Client: The target is a bacterial DUF4258 domain-containing protein: MINHILSLIDNNEYYITQHAHIEMYEELYTIEDVILGIKNGEIIEQYPEHKRGPCCLISGKTNKNRPIHIVTTTTQEKLIIITVYEPTKPKWISPTKRG
The starting antibody Fv, numbered sequentially along each chain: VH: QVQLVQSGAEVRKPGASVTVSCKTSGYTFTDYLIVWVRQAPGQGLEWMGVISPEDGKPYFAQKFKGRVTLTRDTSTSTVFMELSSLRSDDTAIYYCARNLSSEGYIGDYGGLGFWGQGTLVTVSS VL: DIVMTQSPLSLPVTPGEAASISCRSSQSLLTSNGNNYLDWYLQKPGQSPQLLIYLASKRHTGVPHRFSGSGSGTEFTLKISRVEAEDVGVYYCMQTYGPPTFGQGTKVEIK

Computed backbone of the complex, before any changes:
């Protein structure tokens, strides 16, 4: 799963939804922050029943050590980046643990 | 054929508000971001903000936060930009633009491939 | 904000000659997967801007091959191999690495 995601990122086989674009601007994440977050992250949740098909939650960090969560599809020929946000309390008590 | 058609020129006094419309056609309105860019007379381009017509959610450049509102009407495929508390240095041509769907991207960050004709807003006492 | 600086600001040209416009960013626009998030636009006199180049080097549909983009990181160049009269106008770079910002423009005119 993660190797497929990493291959798609490295081959430019991805796109970012309108929702995720706006979230990136609001959260002050650059496109590099998302790419690095995926590349250095770990899958912490899976959503096999998502409307866009199977997807997962990746928890990673930017090069400024800022935590980042990325929801992306897992099985398609292109990676669809659905949601991007900073994990914060109370919903997340740490970047990998829900409250 | 993709078209973005903007409302006509406006004249306002300082302190007033103005709304510029951008009516789209030739594509699925909710599939692409709409960006607003302005250009003061004799000056360069200035990125103002963006709206997702899919859910109506906007983002504004820091300079314009608090004075700009972006909305859309999906039934008419139209985006509206309202600028309030107008000052003389808001005199500019205001453009709407649609992002380019590049290979492997939907709603990419750049590639403003389609532009409206521009709307002159003049702010004078 | 990422600051984009263009040079020269004014570029008089003779038709048939090559032209080169530089754009420099206050920080790298290169991502770790190898893309440079930089566009080039042309605004002809009395017209709306039009896209020429995206992702630093990719020509938009219908853009003549005499236009080419190059560069990486913080330094980018738009080249016109043989300038034509229809190429006059103001050229802008715009970064898309973060919330977009434009360069100040380069006015190309026939001398």
């Amino acid at each position: 799963m993660i190797n497929h995601i990493l291959s798609l990122i490295d081959n430019n086989e991805y796109y970012i939804t309108q929702h995720a674009h706006i979230e990136m601007y609001e959260e002050l994440y650059t496109i590099e922050d998302v790419i690095l977050g995926i590349k250095n992250g770990e899958i912490i949740e899976q959503y096999p029943e998502h409307k866009r098909g199977p997807c997962c939650l990746i928890s990673g960090k930017t090069n400024k050590n800022r935590p980042i969560h990325i929801v992306t599809t897992t099985t398609q020929e292109k990676l669809i980046i659905i949601t991007v946000y900073e994990p914060t309390k109370p919903k997340w008590i740490s970047p990998t643990k829900r409250g | 054929q993709v078209q973005l058609v903007q409302s006509g020129a406006e004249v306002r006094k300082p302190g007033a508000s103005v709304t510029v419309s951008c009516k789209t056609s030739g594509y699925t309105f909710t599939d692409y971001l709409i960006v607003w860019v302005r250009q003061a007379p004799g000056q360069g381009l200035e990125w103002m903000g963006v709206i997702s017509p899919e859910d109506g959610k906007p983002y504004f450049a820091q300079k314009f936060k608090g004075r700009v509102t972006l909305t859309r009407d999906t039934s008419t495929s139209t985006v509206f930009m309202e600028l309030s508390s107008l000052r003389s240095d808001d005199t500019a041509i205001y453009y709407c633009a649609r992002n380019l769907s590049s290979e492997g991207y939907i709603g990419d960050y750049g590639g403003l491939g389609f532009w409206g004709q521009g709307t002159l807003v003049t702010v004078s006492s | 904000d990422i600051v984009m600086t263009q040079s020269p600001l004014s570029l008089p040209v003779t038709p048939g000659e090559a032209a080169s416009i530089s754009c420099r960013s206050s920080q790298s626009l290169l991502t770790s997967n190898g893309n440079n998030y930089l566009d080039w636009y042309l605004q002809k006199p009395g017209q709306s801007p039009q896209l020429l180049i995206y992702l630093a080097s990719k020509r938009h549909t219908g853009v003549p091959h005499r236009f080419s983009g190059s560069g990486s990181g913080t330094e980018f160049t738009l080249k016109i191999s043989r300038v034509e009269a229809e190429d006059v106008g103001v050229y802008y770079c715009m970064q898309t690495y973060g919330p977009p910002t434009f360069g100040q423009g380069t006015k190309v005119e026939i001398k």

Consultant: All structures and binding outcomes here are computer predictions, not measurements.

Client: Tell me what VH D55T with VL T31W does to predicted affinity.

Consultant: Lowers it sharply, leaving no reliable pose. In the starting design, our template, VH Asp55 grazes target His19, while VL Thr31 in CDR-L1 rests against target Glu32 and Ile35. Tryptophan may be too bulky there, but either swap could be responsible.

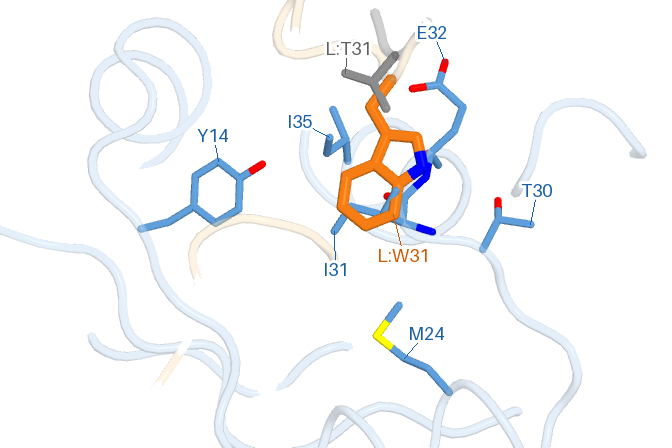
VL T31W laid onto the template's pose near target Ile31, Glu32 and Ile35, with old side chains gray, new ones orange and target residues blue. These views use one predicted model apiece and draw its polar contacts as dashes; the discussion ignores those that don't recur across predictions.

Client: Report the expected binding of VL T31I with VL Y37L, relative to the template.

Consultant: Likely comparable, so the template stays. VL Ile31 leans on target Ile31 instead of Glu32 and Ile35. VL Leu37 gives up tyrosine's hydrogen bond to target Tyr14 and its contact with Ile31. Other CDR-L1 hydrogen bonds go too, perhaps offset by a new one from VH Asp55 to target His19.

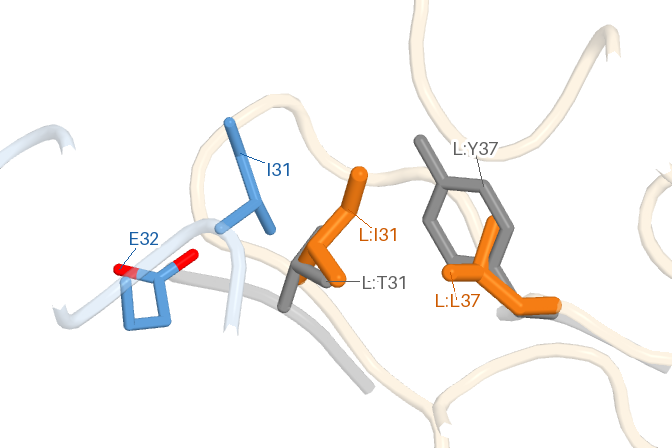
VL T31I and Y37L near target Ile31 and Glu32, with the old binder laid onto the new pose.

Client: Can the mutant with VH L33R and VL G98L out-bind the template?

Consultant: No, it is predicted to fall far short, with no dependable placement. VH Leu33 in CDR-H1 nestles against target Gln18 and His21, and VL Gly98 skims target Tyr25 and Thr30. Both swaps add bulk and arginine adds charge, so crowding is plausible at either site.

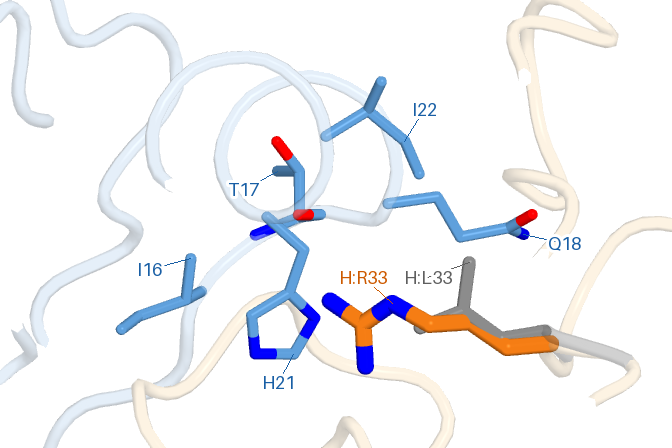
VH L33R laid onto the template's pose near target Gln18, His21 and Ile22.

Client: Claim: the mutant with VL N33L and VL Y97W binds about as well as the template. True or false?

Consultant: False; it is predicted to bind much worse, in a different pose. VL Asn33 hydrogen-bonds to target Asn12, Tyr14 and the Ile9 backbone, whereas leucine, lacking a polar side chain, just touches Tyr14. VL Tyr97 in CDR-L3 lies against target Thr30 and Glu32 and bonds backbone to backbone with Ile31; tryptophan ends up at His21 and Tyr25 instead.

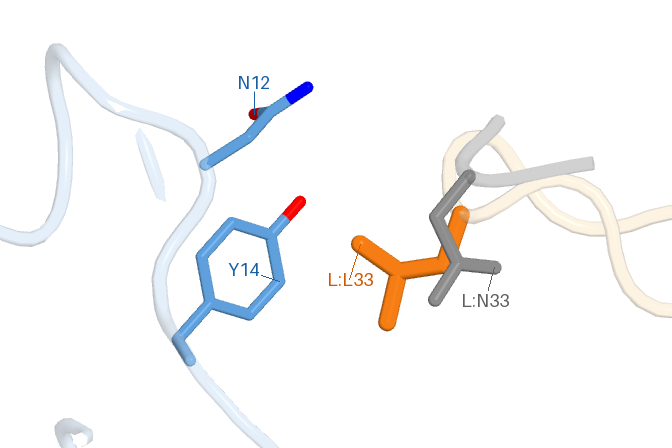
VL N33L near target Asn12 and Tyr14, with the old binder laid onto the new pose.

Client: Could VH D31H with VL S32A give a tighter hold?

Consultant: No, a looser hold is predicted. VH His31 keeps the backbone hydrogen bond to target Gln18. VL Ala32 keeps its backbone bond to target Glu32 but loses the one from serine's hydroxyl. That loss is the likelier cause, though it is not isolated.

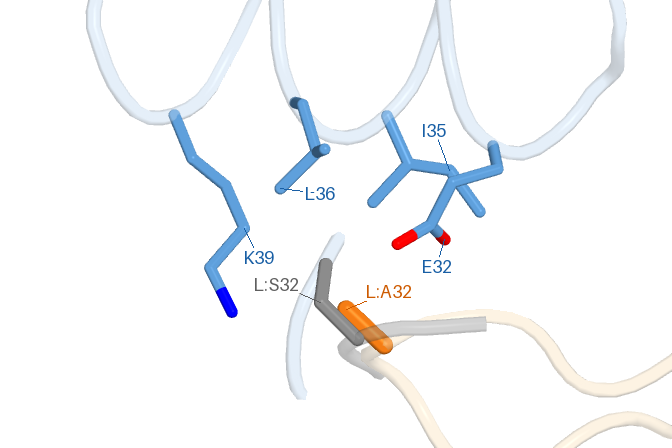
VL S32A beside target Glu32, Ile35 and Lys39.

Client: What do VH Y105L and VH Y109D together do to affinity?

Consultant: They leave predicted affinity about unchanged, and neither is kept. In CDR-H3, VH Leu105 settles against target Tyr15, which tyrosine only brushed. VH Asp109 loses the ring's contacts with target Ile16 and His21. The gain and loss may cancel.

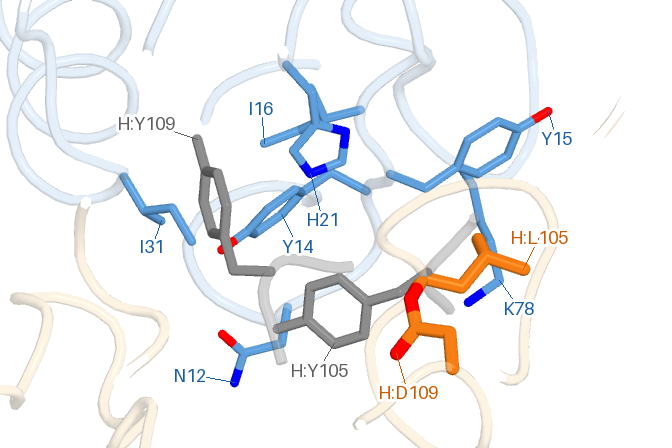
VH Y105L and Y109D near target Tyr15, Ile16 and His21.

Client: Give me the expected outcome of VH S102G with VL Y97F.

Consultant: Likely improved, and this mutant becomes the template. VL Phe97 keeps tyrosine's contacts and adds packing against target Ile31, a suitable partner for a nonpolar ring. VH position 102 has no lasting contact before or after, but neighbouring VH Glu103 gains a salt bridge to target Arg52. Glycine may let the loop adjust, though the credit could belong to either swap.

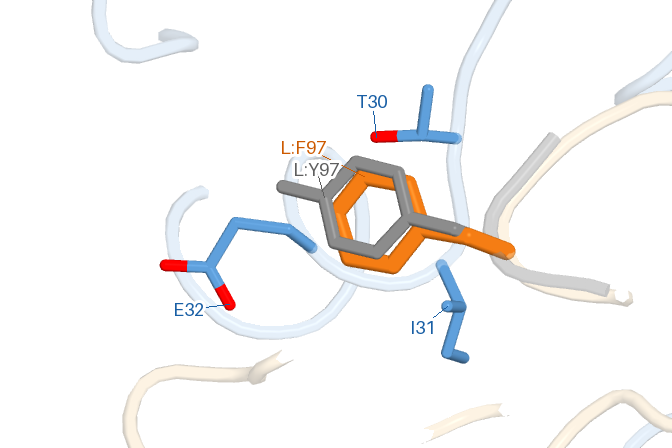
VL Y97F beside target Thr30, Ile31 and Glu32.

Client: Can VH Y59R with VH Y109L beat this template?

Consultant: No, predicted binding falls far short, and the model cannot settle on a complex. VH Tyr59 in CDR-H2 lies against target Tyr25 and Glu26, and in this template VH Tyr109 both touches and hydrogen-bonds to Tyr25. Removing both rings may leave that target tyrosine poorly supported.

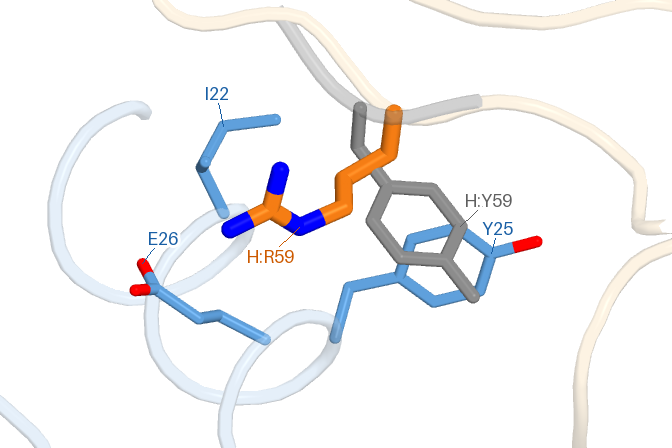
VH Y59R near target Ile22, Tyr25 and Glu26.

Client: True or false: the mutant with VH Y59N and VL F97W roughly matches the template?

Consultant: False; predicted binding is far worse, with no trustworthy pose. The swaps replace the rings facing target Tyr25 and Glu26 on the VH side and Thr30 to Glu32 on the VL side. Both mutants with VL Trp97 fare badly, hinting that it is too large, but each carries another swap.

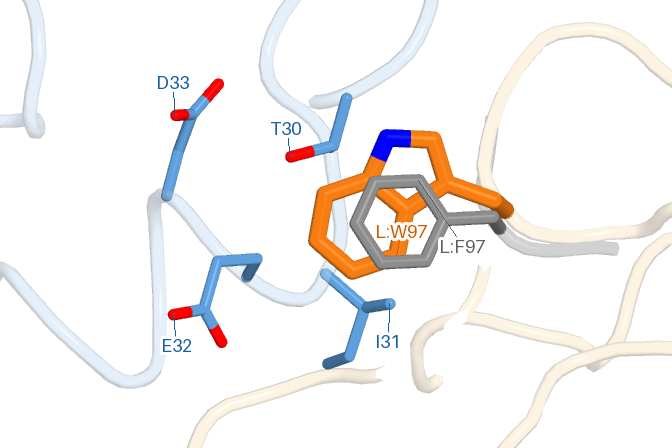
VL F97W laid onto the template's pose near target Thr30, Ile31 and Glu32.

Client: Could VH D31E with VH S52L tighten the hold?

Consultant: No, a much looser hold is predicted, without a convincing pose. Both original residues hydrogen-bond to target Gln18. VH Asp31 uses its backbone, which glutamate retains, so I suspect VH Ser52 in CDR-H2, whose small hydroxyl side chain leucine cannot imitate.

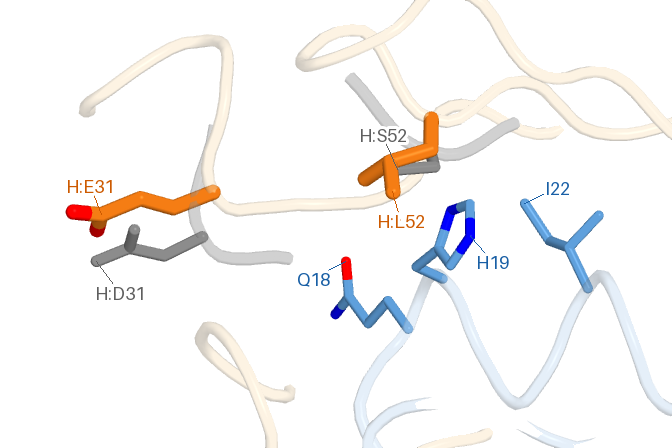
VH S52L and D31E near target Gln18, His19 and Ile22.

Client: Tell me how VH S52I with VL G98A affects affinity.

Consultant: It lowers predicted affinity greatly. VH Ile52 touches target Gln18, His19 and Ile22 but loses the hydrogen bond to Gln18, while VL Ala98 grazes target Tyr25 just as glycine does. VH Leu33 also slips off target His21, and VL Phe97 off Ile31. Extra nonpolar contact seems a poor substitute for serine's fit.

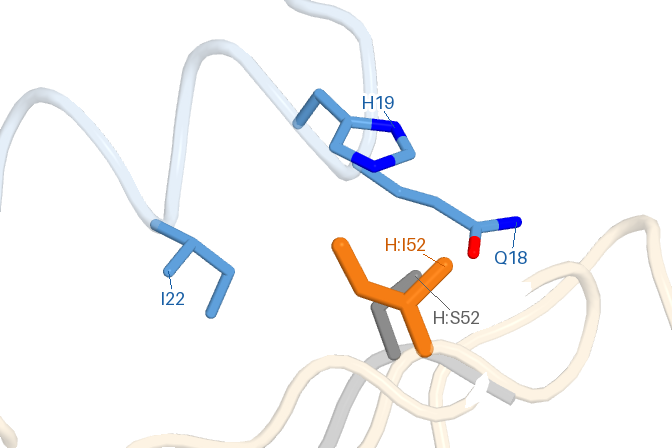
VH S52I beside target Gln18, His19 and Ile22.

Client: Report the expected result of VH P53T, Y105E and D108S together.

Consultant: Likely improved, and all three enter the template. VH Pro53 only brushes target Gln18, whereas threonine hydrogen-bonds to it through backbone and side chain, although VH Asp31 loses its own bond there. VH Glu105 makes only glancing contact, and VH Ser108 nothing steady. Nearby, VH Gly104 gains a backbone bond to target Lys78, and VH Ile106 meets target Glu13 and Lys78. Either loop could supply the benefit.

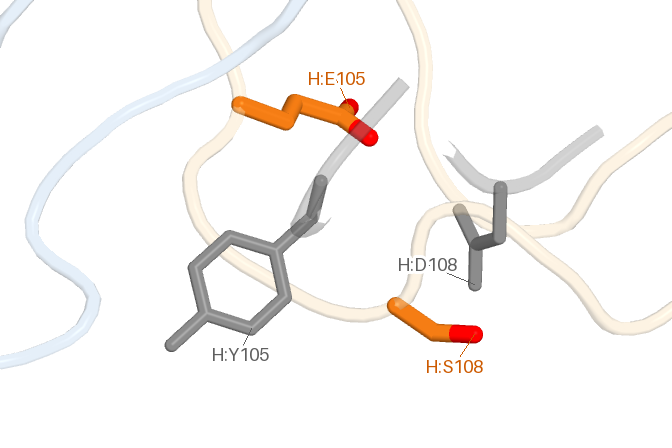
VH Y105E and D108S, with the old binder laid onto the new pose and no target residue close enough to draw.

Client: Can the mutant with VH Y32F, VH Y59S and VL Y37L out-bind that template?

Consultant: No, it is a predicted tie and is not kept. VH position 32 skims target Gln18 either way. VH Ser59 still contacts target Tyr25 and Glu26, adding Ile22 and a hydrogen bond to Glu26, so a ring seems optional there. VL Leu37 keeps target Ile31 but drops the bond to Tyr14, and other CDR-L1 packing thins.

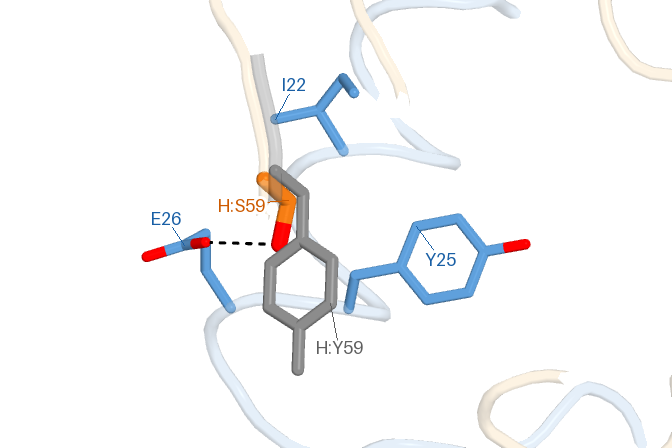
VH Y59S beside target Ile22, Tyr25 and Glu26.

Client: Claim: VH Y32Q, E54M and Y59N together leave binding about equal. True or false?

Consultant: False; predicted binding is far worse, with no credible placement. VH Tyr32 has little contact to lose, but methionine cannot keep the salt bridge from VH Glu54 to target Arg52. VH Asn59 again appears in a poor mutant, yet serine is tolerated, so losing the ring against target Tyr25 cannot be the whole explanation.

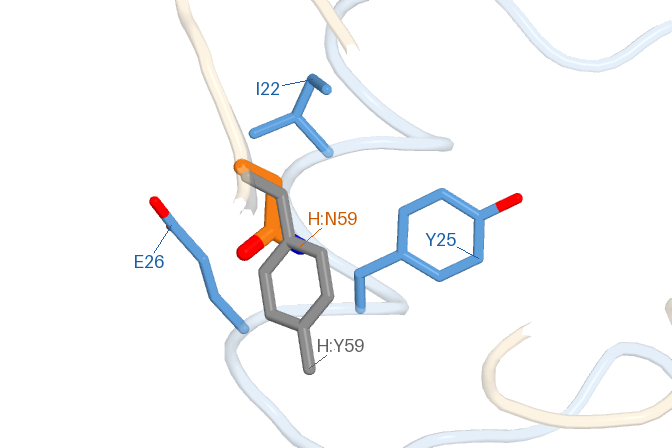
VH Y59N laid onto the template's pose near target Ile22, Tyr25 and Glu26.

Client: Could VH T53H with VL S32R and VL N33W grip more tightly?

Consultant: No, the predicted grip is far looser and the pose unresolved. Each swap enlarges a small hydrogen-bonding residue: VH Thr53 at target Gln18, VL Ser32 at target Glu32 and Lys39, and VL Asn33 at target Ile9 and Asn12. These close polar contacts probably leave little room.

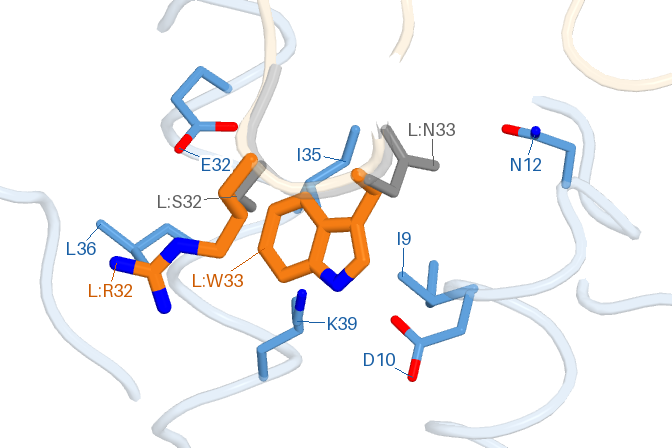
VL N33W and S32R laid onto the template's pose near target Ile9, Asn12, Glu32 and Lys39.

Client: What happens to affinity with VH T53I, VH Y109F and VL F97Y?

Consultant: Predicted affinity drops. VH Ile53 keeps only the backbone bond to target Gln18. VH Phe109 loses tyrosine's bond to the target Tyr14 backbone and moves from Tyr14 and Tyr15 to His21. VL Tyr97 loses both packing and backbone bonding with target Ile31. Any of these could contribute, and new CDR-H2 bonds to target Gln18 and His19 apparently fail to compensate.

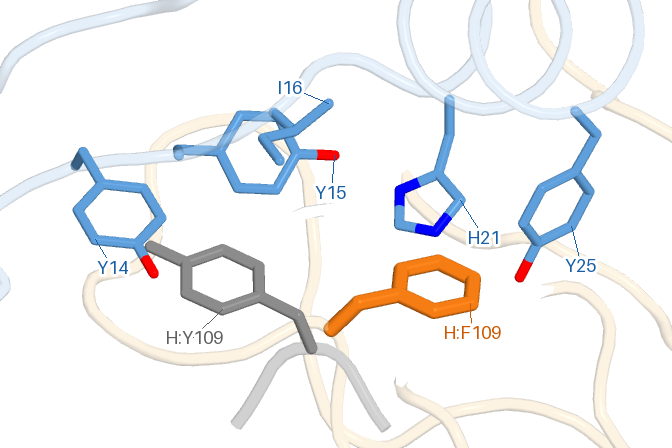
VH Y109F near target Tyr14, Tyr15 and His21.

Client: Report the expected binding for VH S52L with VL P100R.

Consultant: Likely severely impaired. VH Leu52 presses against target Gln18 and Ile22, and the side-chain bonds to Gln18 from both VH positions 52 and 53 disappear. VL Arg100 trades proline's packing on target Tyr25 for hydrogen bonds to His21 and Tyr25. Every mutant with a larger nonpolar residue at VH 52 fares badly, which points toward that swap without isolating it.

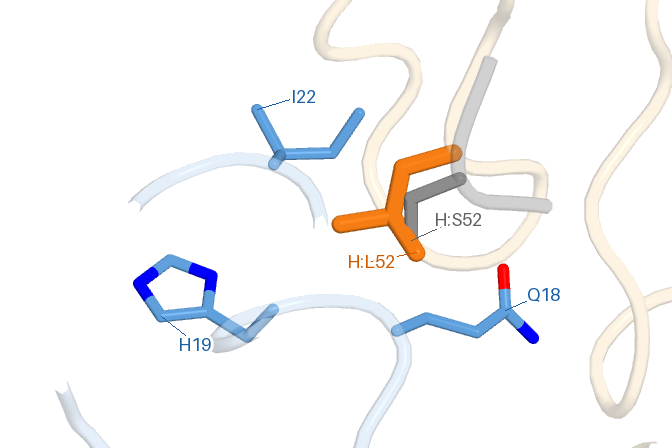
VH S52L beside target Gln18, His19 and Ile22.

Client: Can VH P58T with VL P99I out-bind the template?

Consultant: Yes, it is predicted to, and both swaps are kept. VH Thr58 grazes target Ile22 and Glu26 as proline does, and VL Ile99 stays against target Tyr25. The gains lie elsewhere: framework VH Trp47 reaches target Tyr25, and VH Tyr109 leaves target Tyr14 for Met24 and Ile31. Replacing the prolines may allow snugger nonpolar packing.

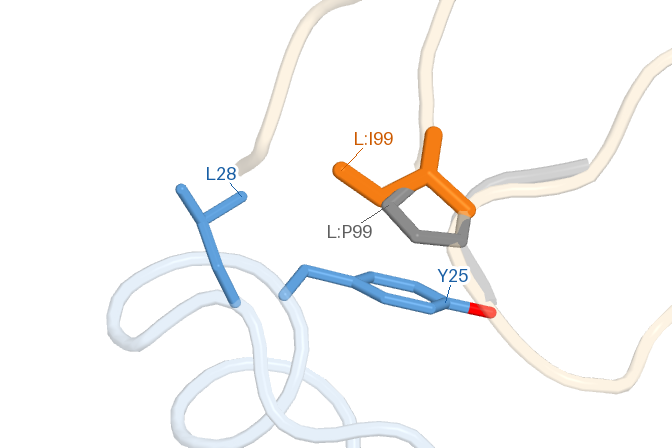
VL P99I beside target Tyr25 and Leu28.

Client: Which design is best overall?

Consultant: That last mutant, with a confidently modelled interface and far better predicted binding than the start. It carries VH P53T, P58T, S102G, Y105E and D108S, plus VL Y97F and P99I.
Its sequence: VH: QVQLVQSGAEVRKPGASVTVSCKTSGYTFTDYLIVWVRQAPGQGLEWMGVISTEDGKTYFAQKFKGRVTLTRDTSTSTVFMELSSLRSDDTAIYYCARNLSGEGEIGSYGGLGFWGQGTLVTVSS VL: DIVMTQSPLSLPVTPGEAASISCRSSQSLLTSNGNNYLDWYLQKPGQSPQLLIYLASKRHTGVPHRFSGSGSGTEFTLKISRVEAEDVGVYYCMQTFGIPTFGQGTKVEIK

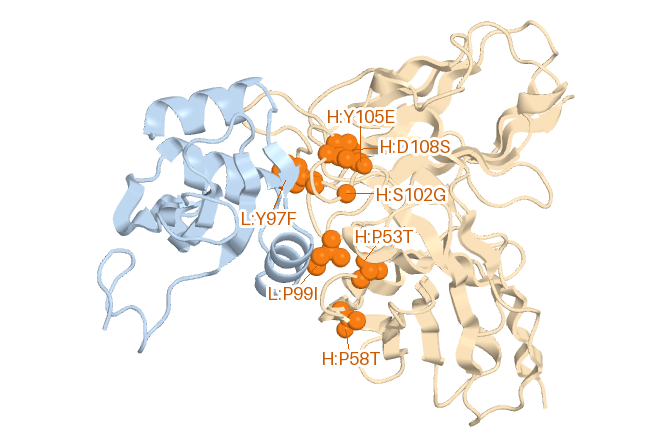
The final complex, with the target pale blue, the binder pale orange and side chains that differ from the start as orange spheres.

Client: What does this target want from a binder?

Consultant: The predictions favor small polar side chains at its hydrogen-bonding sites: VH Ser52 and Thr53 for target Gln18, VL Ser32 for target Glu32, and VL Asn33 for target Asn12 and the Ile9 backbone.

They favor nonpolar packing between those sites. VH Leu33 meets target His21; VH Trp47, Val50 and Tyr59 join VL Ile99 and Pro100 around target Tyr25; and VL Phe97 and VH Tyr109 cover target Ile31. Complementary charges complete the interface, with VH Lys57 at target Glu26 and VH Glu103 at target Arg52.

VL 37 tolerates leucine and VH 59 serine. The predictions argue against bulk at VH 52 or VL 32 and 33, tryptophan at VL 97, and asparagine or arginine at VH 59. Because the swaps always come in combinations, each single-position preference remains an inference.